# Mutating a minibinder against a Sphingomonas PemK/MazF family toxin

This site asks a binder to cover nonpolar side chains while accommodating nearby charges and exposed backbone. It combines a proline-rich N-terminal segment, a loop crowded with lysine and arginine, and a stretch of strand. The target was a type II toxin-antitoxin system PemK/MazF family toxin from an unclassified Sphingomonas.

Target sequence: MPLPYHPKPGTIVFCDYSTGFRPPEMIKRRLAVTISPKLKRRNDLVTVVPLSTTAPVPTESWHVEMPEDIPEPWGPGPRWAKCDMVATVGYARLNLPHSKHPVTGARRYHQIEIDPAQVDRLRRAVAAAIGLVIEA

The starting design, an 89-residue helical minibinder, met the target mainly through its first two helices.

Starting sequence: NLAEDAREIGEILRRQSEILRGWSTREAVDMLEIMVEHADYQVEDYPSPEARRLYREILERDLRAARERLAELEASGAAAAEEAAEEQQ

Backbone model:
């Protein structure tokens, strides 16, 4: 089901890469982070970077380790944003993370935003991946 | 400016409503609560403050209506059946 609204930058989403992407592109359903602002007159598109549980070796300037204290729907443990795998996708690929209430069985959607400073880190890592040098 | 903004905002609301019609009432309520919380962001780039306010007000109205429908379904025992049917899709 398409995401029904434009997410703020830094929103954790599930992104379905399983259709239309081909190896070595991302090809599985994965958690991702939105990084684009709302752009005027651009409908139903958002730019994301995927999250991986596999640590990059070696770590490059286009990799970002995410904070361990990311709340549900994923448990503890480090994740890395692979910002070189940045993609602009339609909302039809996206859903919010969700769980079921243990008593009522009702589906609960989790709107999770990472810190704005972390969004800036992801954007800088994308810039590094496309060869743009941003001086401090 | 107001008329143009209101027309575009009406199109956004119509599209969002179409998407949510495919959802169970409980899931639509949960998502509308999130959408209301983030309503100002959805329309921050529209210059008319009255059009931006209209977006939030219509979403809040839609949330209230969805909550009323959910309460009716829960009172009749139909909410669980609706959710089970959606999970099988």
């Amino acid at each position: 089901m398409p995401l029904p609204y434009h997410p703020k930058p830094g929103t954790i989403v599930f992104c379905d890469y399983s259709t239309g992407f081909r190896p070595p592109e991302m090809i599985k359903r994965r958690l991702a982070v939105t990084i684009s602002p709302k752009l005027k007159r651009r409908n139903d598109l958002v730019t994301v970077v995927p999250l991986s549980t596999t640590a990059p070796v070696p770590t490059e300037s286009w990799h970002v380790e995410m904070p361990e204290d990311i709340p549900e729907p994923w448990g503890p443990g480090p994740r890395w944003a692979k910002c070189d795998m940045v993609a602009t996708v339609g909302y039809a690929r996206l859903n919010l993370p969700h769980s079921k209430h243990p008593v009522t069985g009702a589906r609960r959607y989790h709107q999770i935003e990472i810190d704005p400073a972390q969004v800036d880190r992801l954007r800088r890592a994308v810039a590094a991946a496309i060869g743009l040098v941003i001086e401090a | 400016n107001l008329a143009e903004d209101a027309r575009e905002i009406g199109e956004i609301l119509r599209r969002q409503s179409e998407i949510l019609r495919g959802w169970s009432t409980r899931e639509a309520v949960d998502m509308l609560e999130i959408m209301v919380e983030h309503a100002d962001y959805q329309v921050e780039d529209y210059p008319s403050p009255e059009a931006r306010r209209l977006y939030r007000e219509i979403l809040e109205r839609d949330l209230r209506a969805a909550r009323e429908r959910l309460a009716e379904l829960e009172a009749s025992g139909a909410a669980a059946a609706e959710e089970a049917a959606e999970e099988q899709q």

All structures and binding effects described here were computed, not measured. Each trial mutated the binder and was compared with the parent sequence, meaning the best design up to that point.

## Trial 1: Q16L

For the Q16L variant, predicted binding deteriorated. In helix 1, binder Q16 had hydrogen-bonded to the backbone of target P4. Leucine cannot form that bond, which may explain why the variant could not be placed reliably.

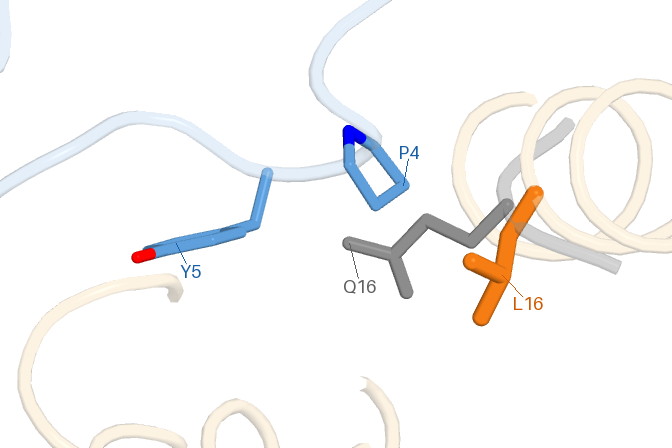
Q16L near target P4 and Y5, with the old side chain gray, the new one orange and target residues blue. Only one of the repeated predictions is pictured each time, with dashes for its possible hydrogen bonds; the description keeps to bonds found in a majority of the models.

## Trial 2: Y46D

The Y46D variant showed poorer predicted binding. Binder loop residue Y46 had only grazed target R41, and aspartate made no lasting contact. Binder Y41 and Q42 also lost their hold on target K38, suggesting an indirect disturbance.

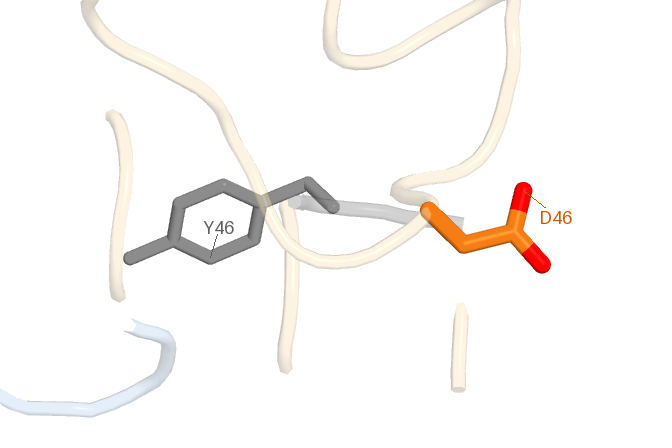
Y46D with the old binder laid onto the new pose and no target residue close enough to draw.

## Trial 3: E8A

E8A was probably indistinguishable from the parent sequence in computed affinity. Alanine removed the salt bridge from helix 1 to target R41, so that charge pair appeared dispensable in this background.

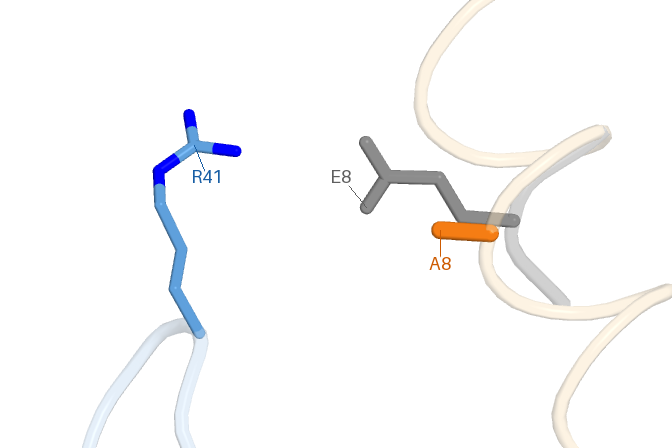
E8A beside target R41.

## Trial 4: I19V, I34S and D45E

Our calculations indicated that I19V, I34S and D45E together strongly disfavored complex formation. Binder I19 had rested on target P2 and P4, I34 on target Y5, Y109 and Q111, and D45 had paired with target K38. No reliable pose emerged. Reduced nonpolar coverage was a plausible cause, although no mutation was isolated.

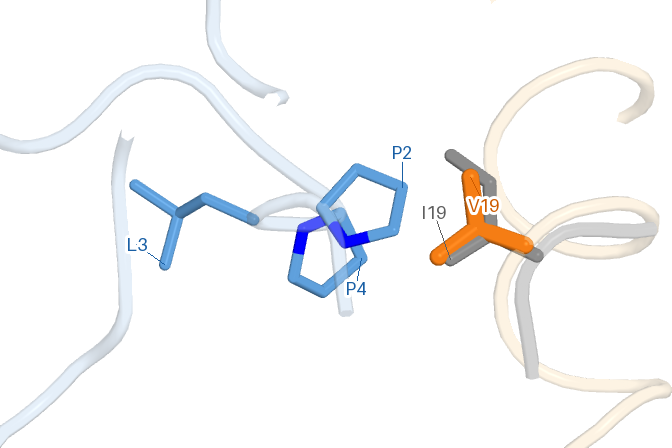
I19V beside target P2, L3 and P4.

## Trial 5: I19L

With I19L, modelled recognition of the target continued essentially unaltered. Leucine covered target P2 and P4 as isoleucine had, consistent with a nonpolar patch that accepted either shape.

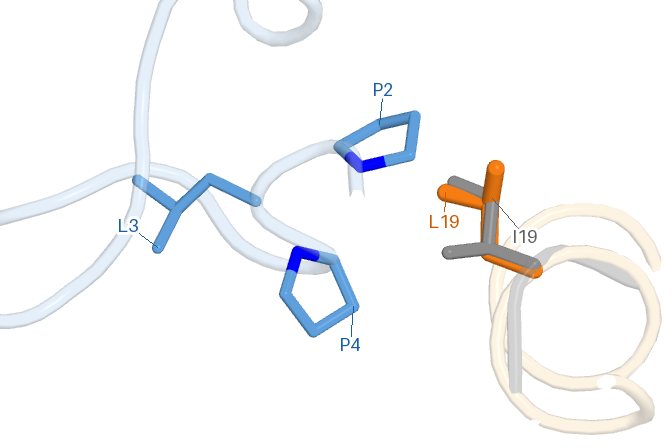
I19L beside target P2, L3 and P4.

## Trial 6: R26L and E87S

The sequence containing R26L and E87S was predicted to bind about as tightly as the parent sequence. In helix 2, leucine retained arginine's contact with target A106 and added T104. In helix 4, serine gave up the salt bridge to target K100. These effects were either minor or offsetting.

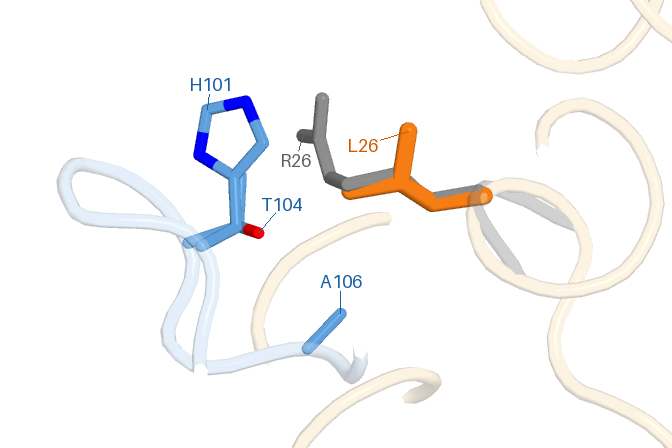
R26L near target H101, T104 and A106.

## Trial 7: Y41N and D45N

For the Y41N and D45N variant, predicted binding improved. Binder Y41 had lain across target H6, K8, P9 and K38, bonding to the K38 backbone. The smaller N41 bonded to the backbone of target H6 and still touched K8. Binder N45 exchanged aspartate's salt bridge with target K38 for a bond to that residue's backbone.

Elsewhere, binder D5, E8 and E37 gained polar contacts with target K40, R41 and Q111, respectively, while binder D30 lost its bond to target Y109. Short amides, which both donate and accept hydrogen bonds, may have suited the exposed backbone. Both mutations were carried forward.

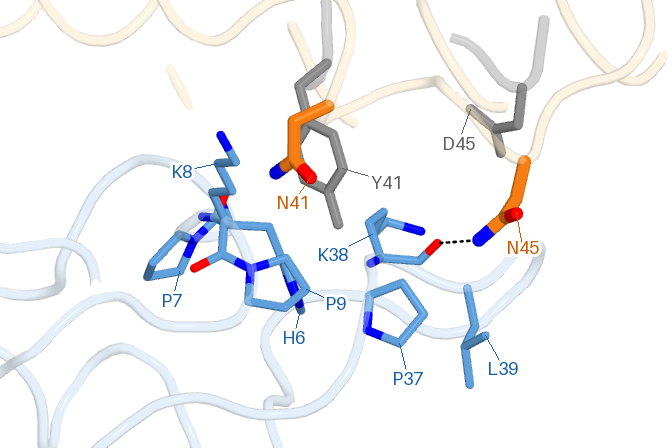
Y41N and D45N near target H6 to P9 and P37 to L39.

## Trial 8: E37K and Q42R

The E37K and Q42R variant showed much poorer predicted binding. Lysine lost the bond to target Q111, and arginine bonded to target Y5 in place of the H6 backbone. Binder Q16 and N41 also lost their bonds to the target backbone. Added positive charge near target K8 and K38 may have been unfavorable.

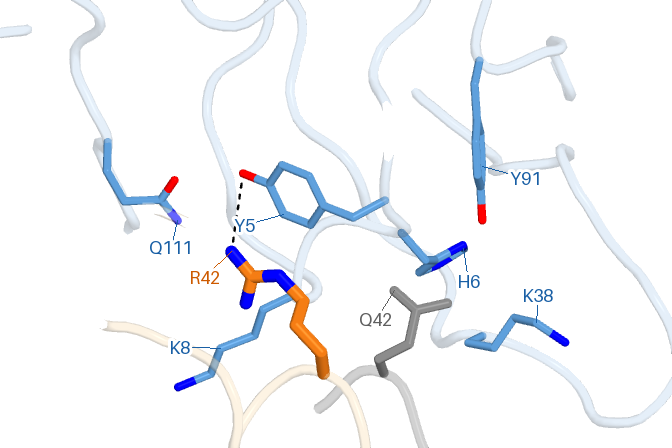
Q42R among target Y5, H6, K8, K38, Y91 and Q111.

## Trial 9: E8Q, E37A and E87K

The combination of E8Q, E37A and E87K was predicted to bind more loosely than the parent sequence. Binder Q8 kept a bond to the backbone of target R41 but lost the salt bridge. A37 released target Q111, and K87 could not pair with target K100. Removing several acids facing a basic target may have had a cumulative cost.

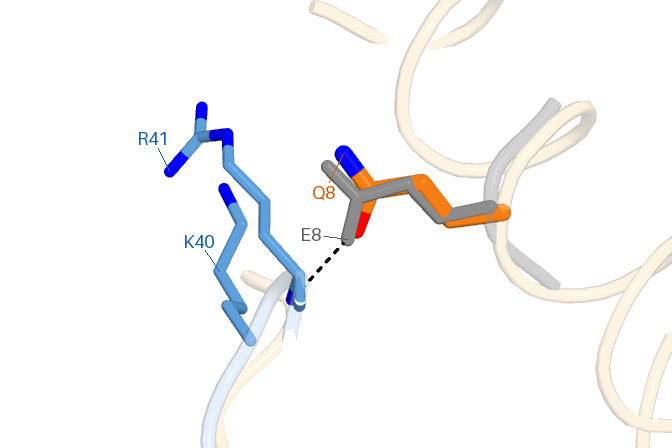
E8Q beside target K40 and R41.

## Trial 10: Q16Y, I34F and M35L

Our calculations indicated that Q16Y, I34F and M35L disfavored complex formation. Binder Y16 touched target P4 without the backbone bond. F34 and L35 both left target Y5 and reached M1. The pose shifted, and binder D5 and E8 lost contacts with target K40 and R41. The reshaped nonpolar face apparently fitted less well.

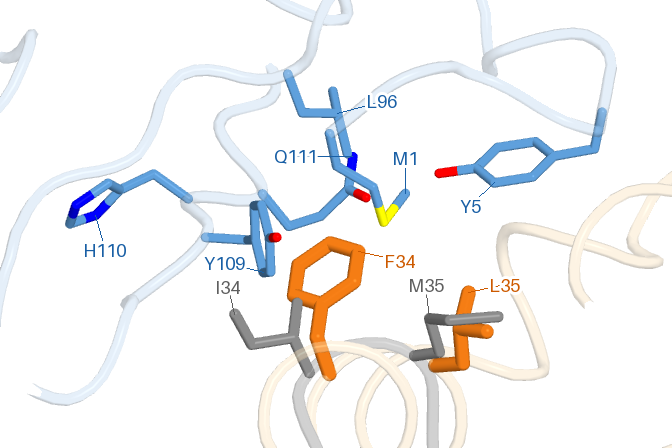
I34F and M35L near target M1, Y5, L96 and Y109 to Q111, with the old binder laid onto the new pose.

## Trial 11: I34Y, N41S and Y46R

With I34Y, N41S and Y46R, predicted recognition remained about the same. Binder Y34 kept isoleucine's partners, touched target L96 and hydrogen-bonded to target Y5. S41 lost the bond to the target H6 backbone, and R46 lost tyrosine's contacts with target K38 and K40. Gains at the nonpolar patch may have balanced these losses.

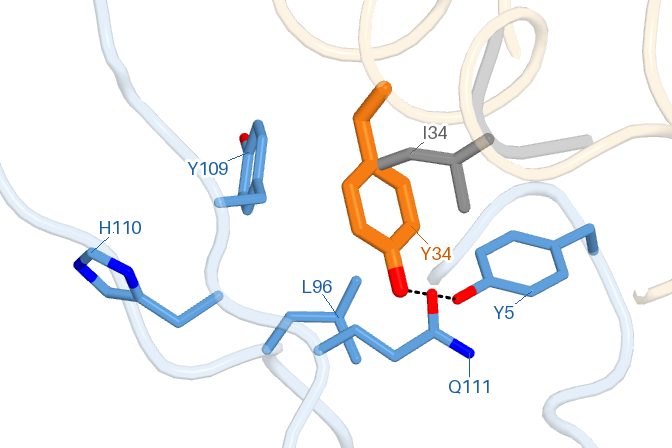
I34Y among target Y5, L96, Y109, H110 and Q111.

## Trial 12: E27Y, D30A and Q42M

The sequence containing E27Y, D30A and Q42M was predicted to bind more tightly. Binder Y27 kept glutamate's contact with target R107 and added a bond to its backbone. Position 30 remained marginal as alanine. M42 gave up glutamine's backbone bond but lay against target H6 and K38, where a flexible, uncharged chain could cover the lysine's hydrocarbon stem.

Binder E8 and E86 also gained salt bridges to target K38 and R107, respectively. Individual contributions were unresolved, and all three mutations were carried forward.

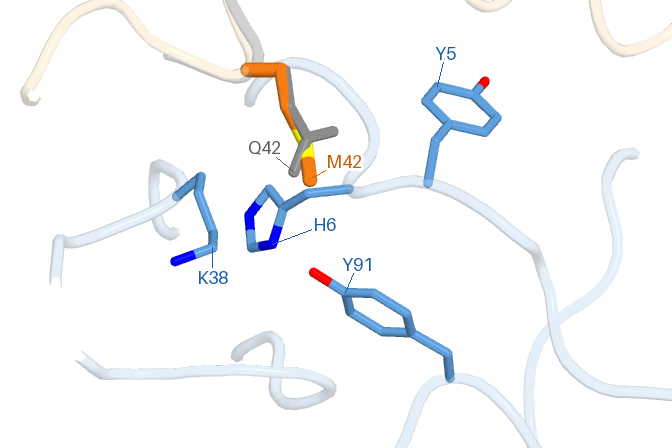
Q42M among target Y5, H6, K38 and Y91.

## Trial 13: I12H

For the I12H variant, predicted binding deteriorated sharply. In helix 1, isoleucine had only brushed target K38 and N43, whereas histidine lay against K38. Binder Y46 lost its bond to K38, and binder Y27 and E86 lost polar contacts with target R107. The polar ring may have disturbed the binder's seating.

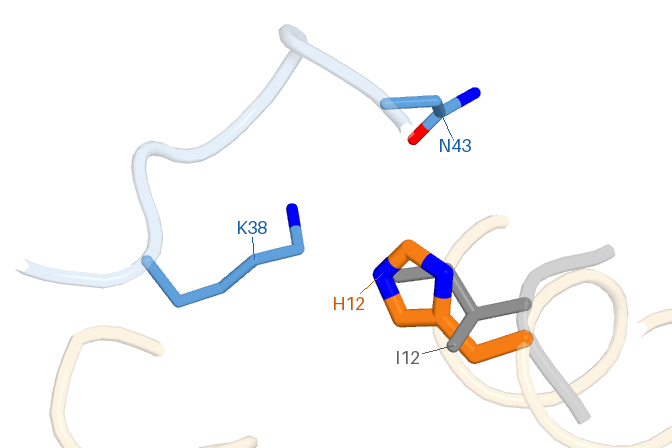
I12H beside target K38 and N43.

## Trial 14: L2A

The L2A variant showed essentially unchanged predicted binding. Neither side chain at the start of helix 1 made persistent contact with the target.

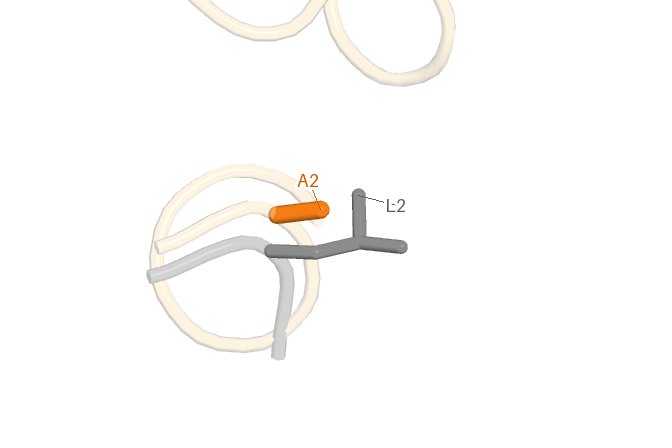
L2A, with no target residue close enough to draw.

## Trial 15: Q16Y and M35F

The Q16Y and M35F pair was expected to bind far more loosely than the parent sequence. Binder Q16 had bonded to target P4, and M35 had covered target P4 and Y5. The variant had no dependable pose. Two rigid rings may have crowded this segment, although neither was tested alone.

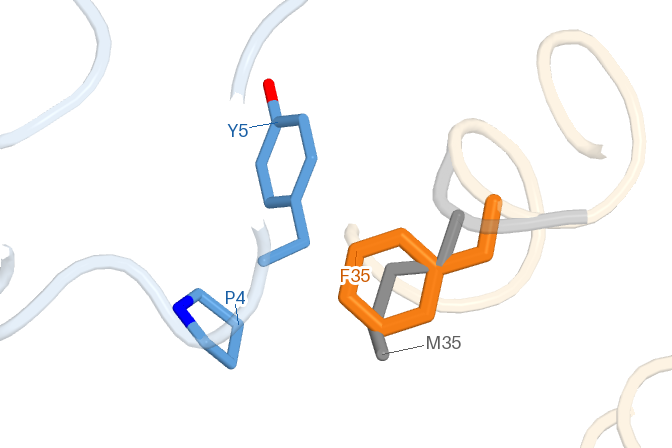
M35F beside target P4 and Y5.

## Trial 16: H38R

Our calculations indicated that H38R favored complex formation. In helix 2, histidine had hydrogen-bonded to target Q111 and E113, whereas arginine formed a salt bridge with E113. A long cationic side chain probably suited this acidic spot, despite lost contacts from binder M31 to target Y5 and binder I34 to target L96. The mutation was carried forward.

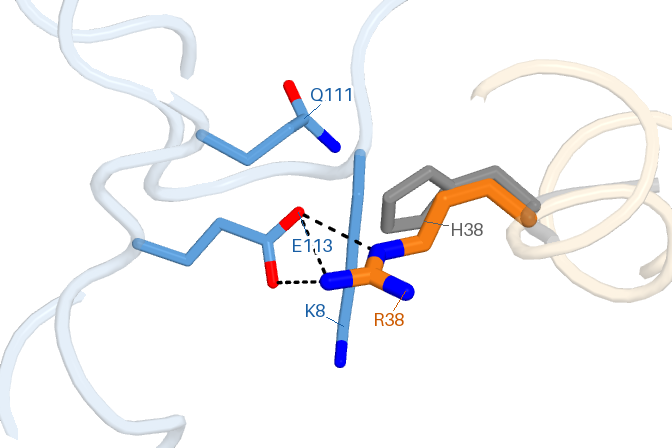
H38R near target K8, Q111 and E113.

## Trial 17: N45D, E86Y and E87L

With N45D, E86Y and E87L, predicted recognition deteriorated greatly. Binder N45 had bonded to the backbone of target K38, and both helix 4 glutamates had paired with target R107. No trustworthy pose resulted. Losing the amide donor, the charge pairs or both could have been responsible.

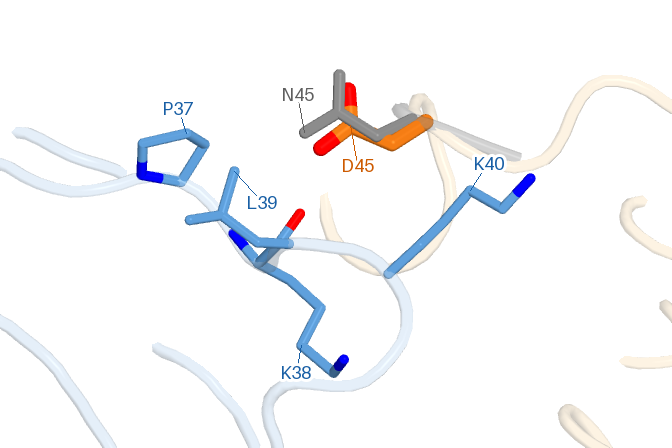
N45D near target P37 to K40, with the variant laid onto the earlier design's pose.

## Final design and requirements of the target

The best design came from trial 16 and carried E27Y, D30A, H38R, Y41N, Q42M and D45N. It was predicted to bind far better than the starting design, with a confidently modelled interface.

Final sequence: NLAEDAREIGEILRRQSEILRGWSTRYAVAMLEIMVERADNMVENYPSPEARRLYREILERDLRAARERLAELEASGAAAAEEAAEEQQ

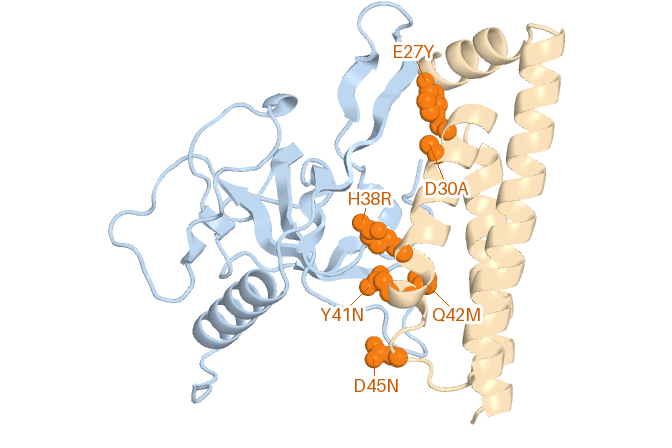
The final complex, with the target pale blue, the binder pale orange and side chains that differ from the start as orange spheres.

The predictions favored a nonpolar face, formed by binder I19, L20, W23, M31, I34 and M35, over target M1, P2, P4, Y5 and Y109. Around it, they favored hydrogen bonds to the target backbone from binder Q16, Y27, N41 and N45, and an uncharged M42 against target H6 and K38. Favored charges were locally complementary, with binder R38 facing target E113, R15 facing target D44, and acids at binder 5, 8, 86 and 87 facing target K38, K40, R41 and R107.

The predictions argued against leucine at binder 16, histidine at 12 and aspartate at 46. Evidence from combined mutations also discouraged aromatic rings at binder 16 and 35, shrinking 19 and 34 together, positive charge at 37 and 42, and removing several acids at once.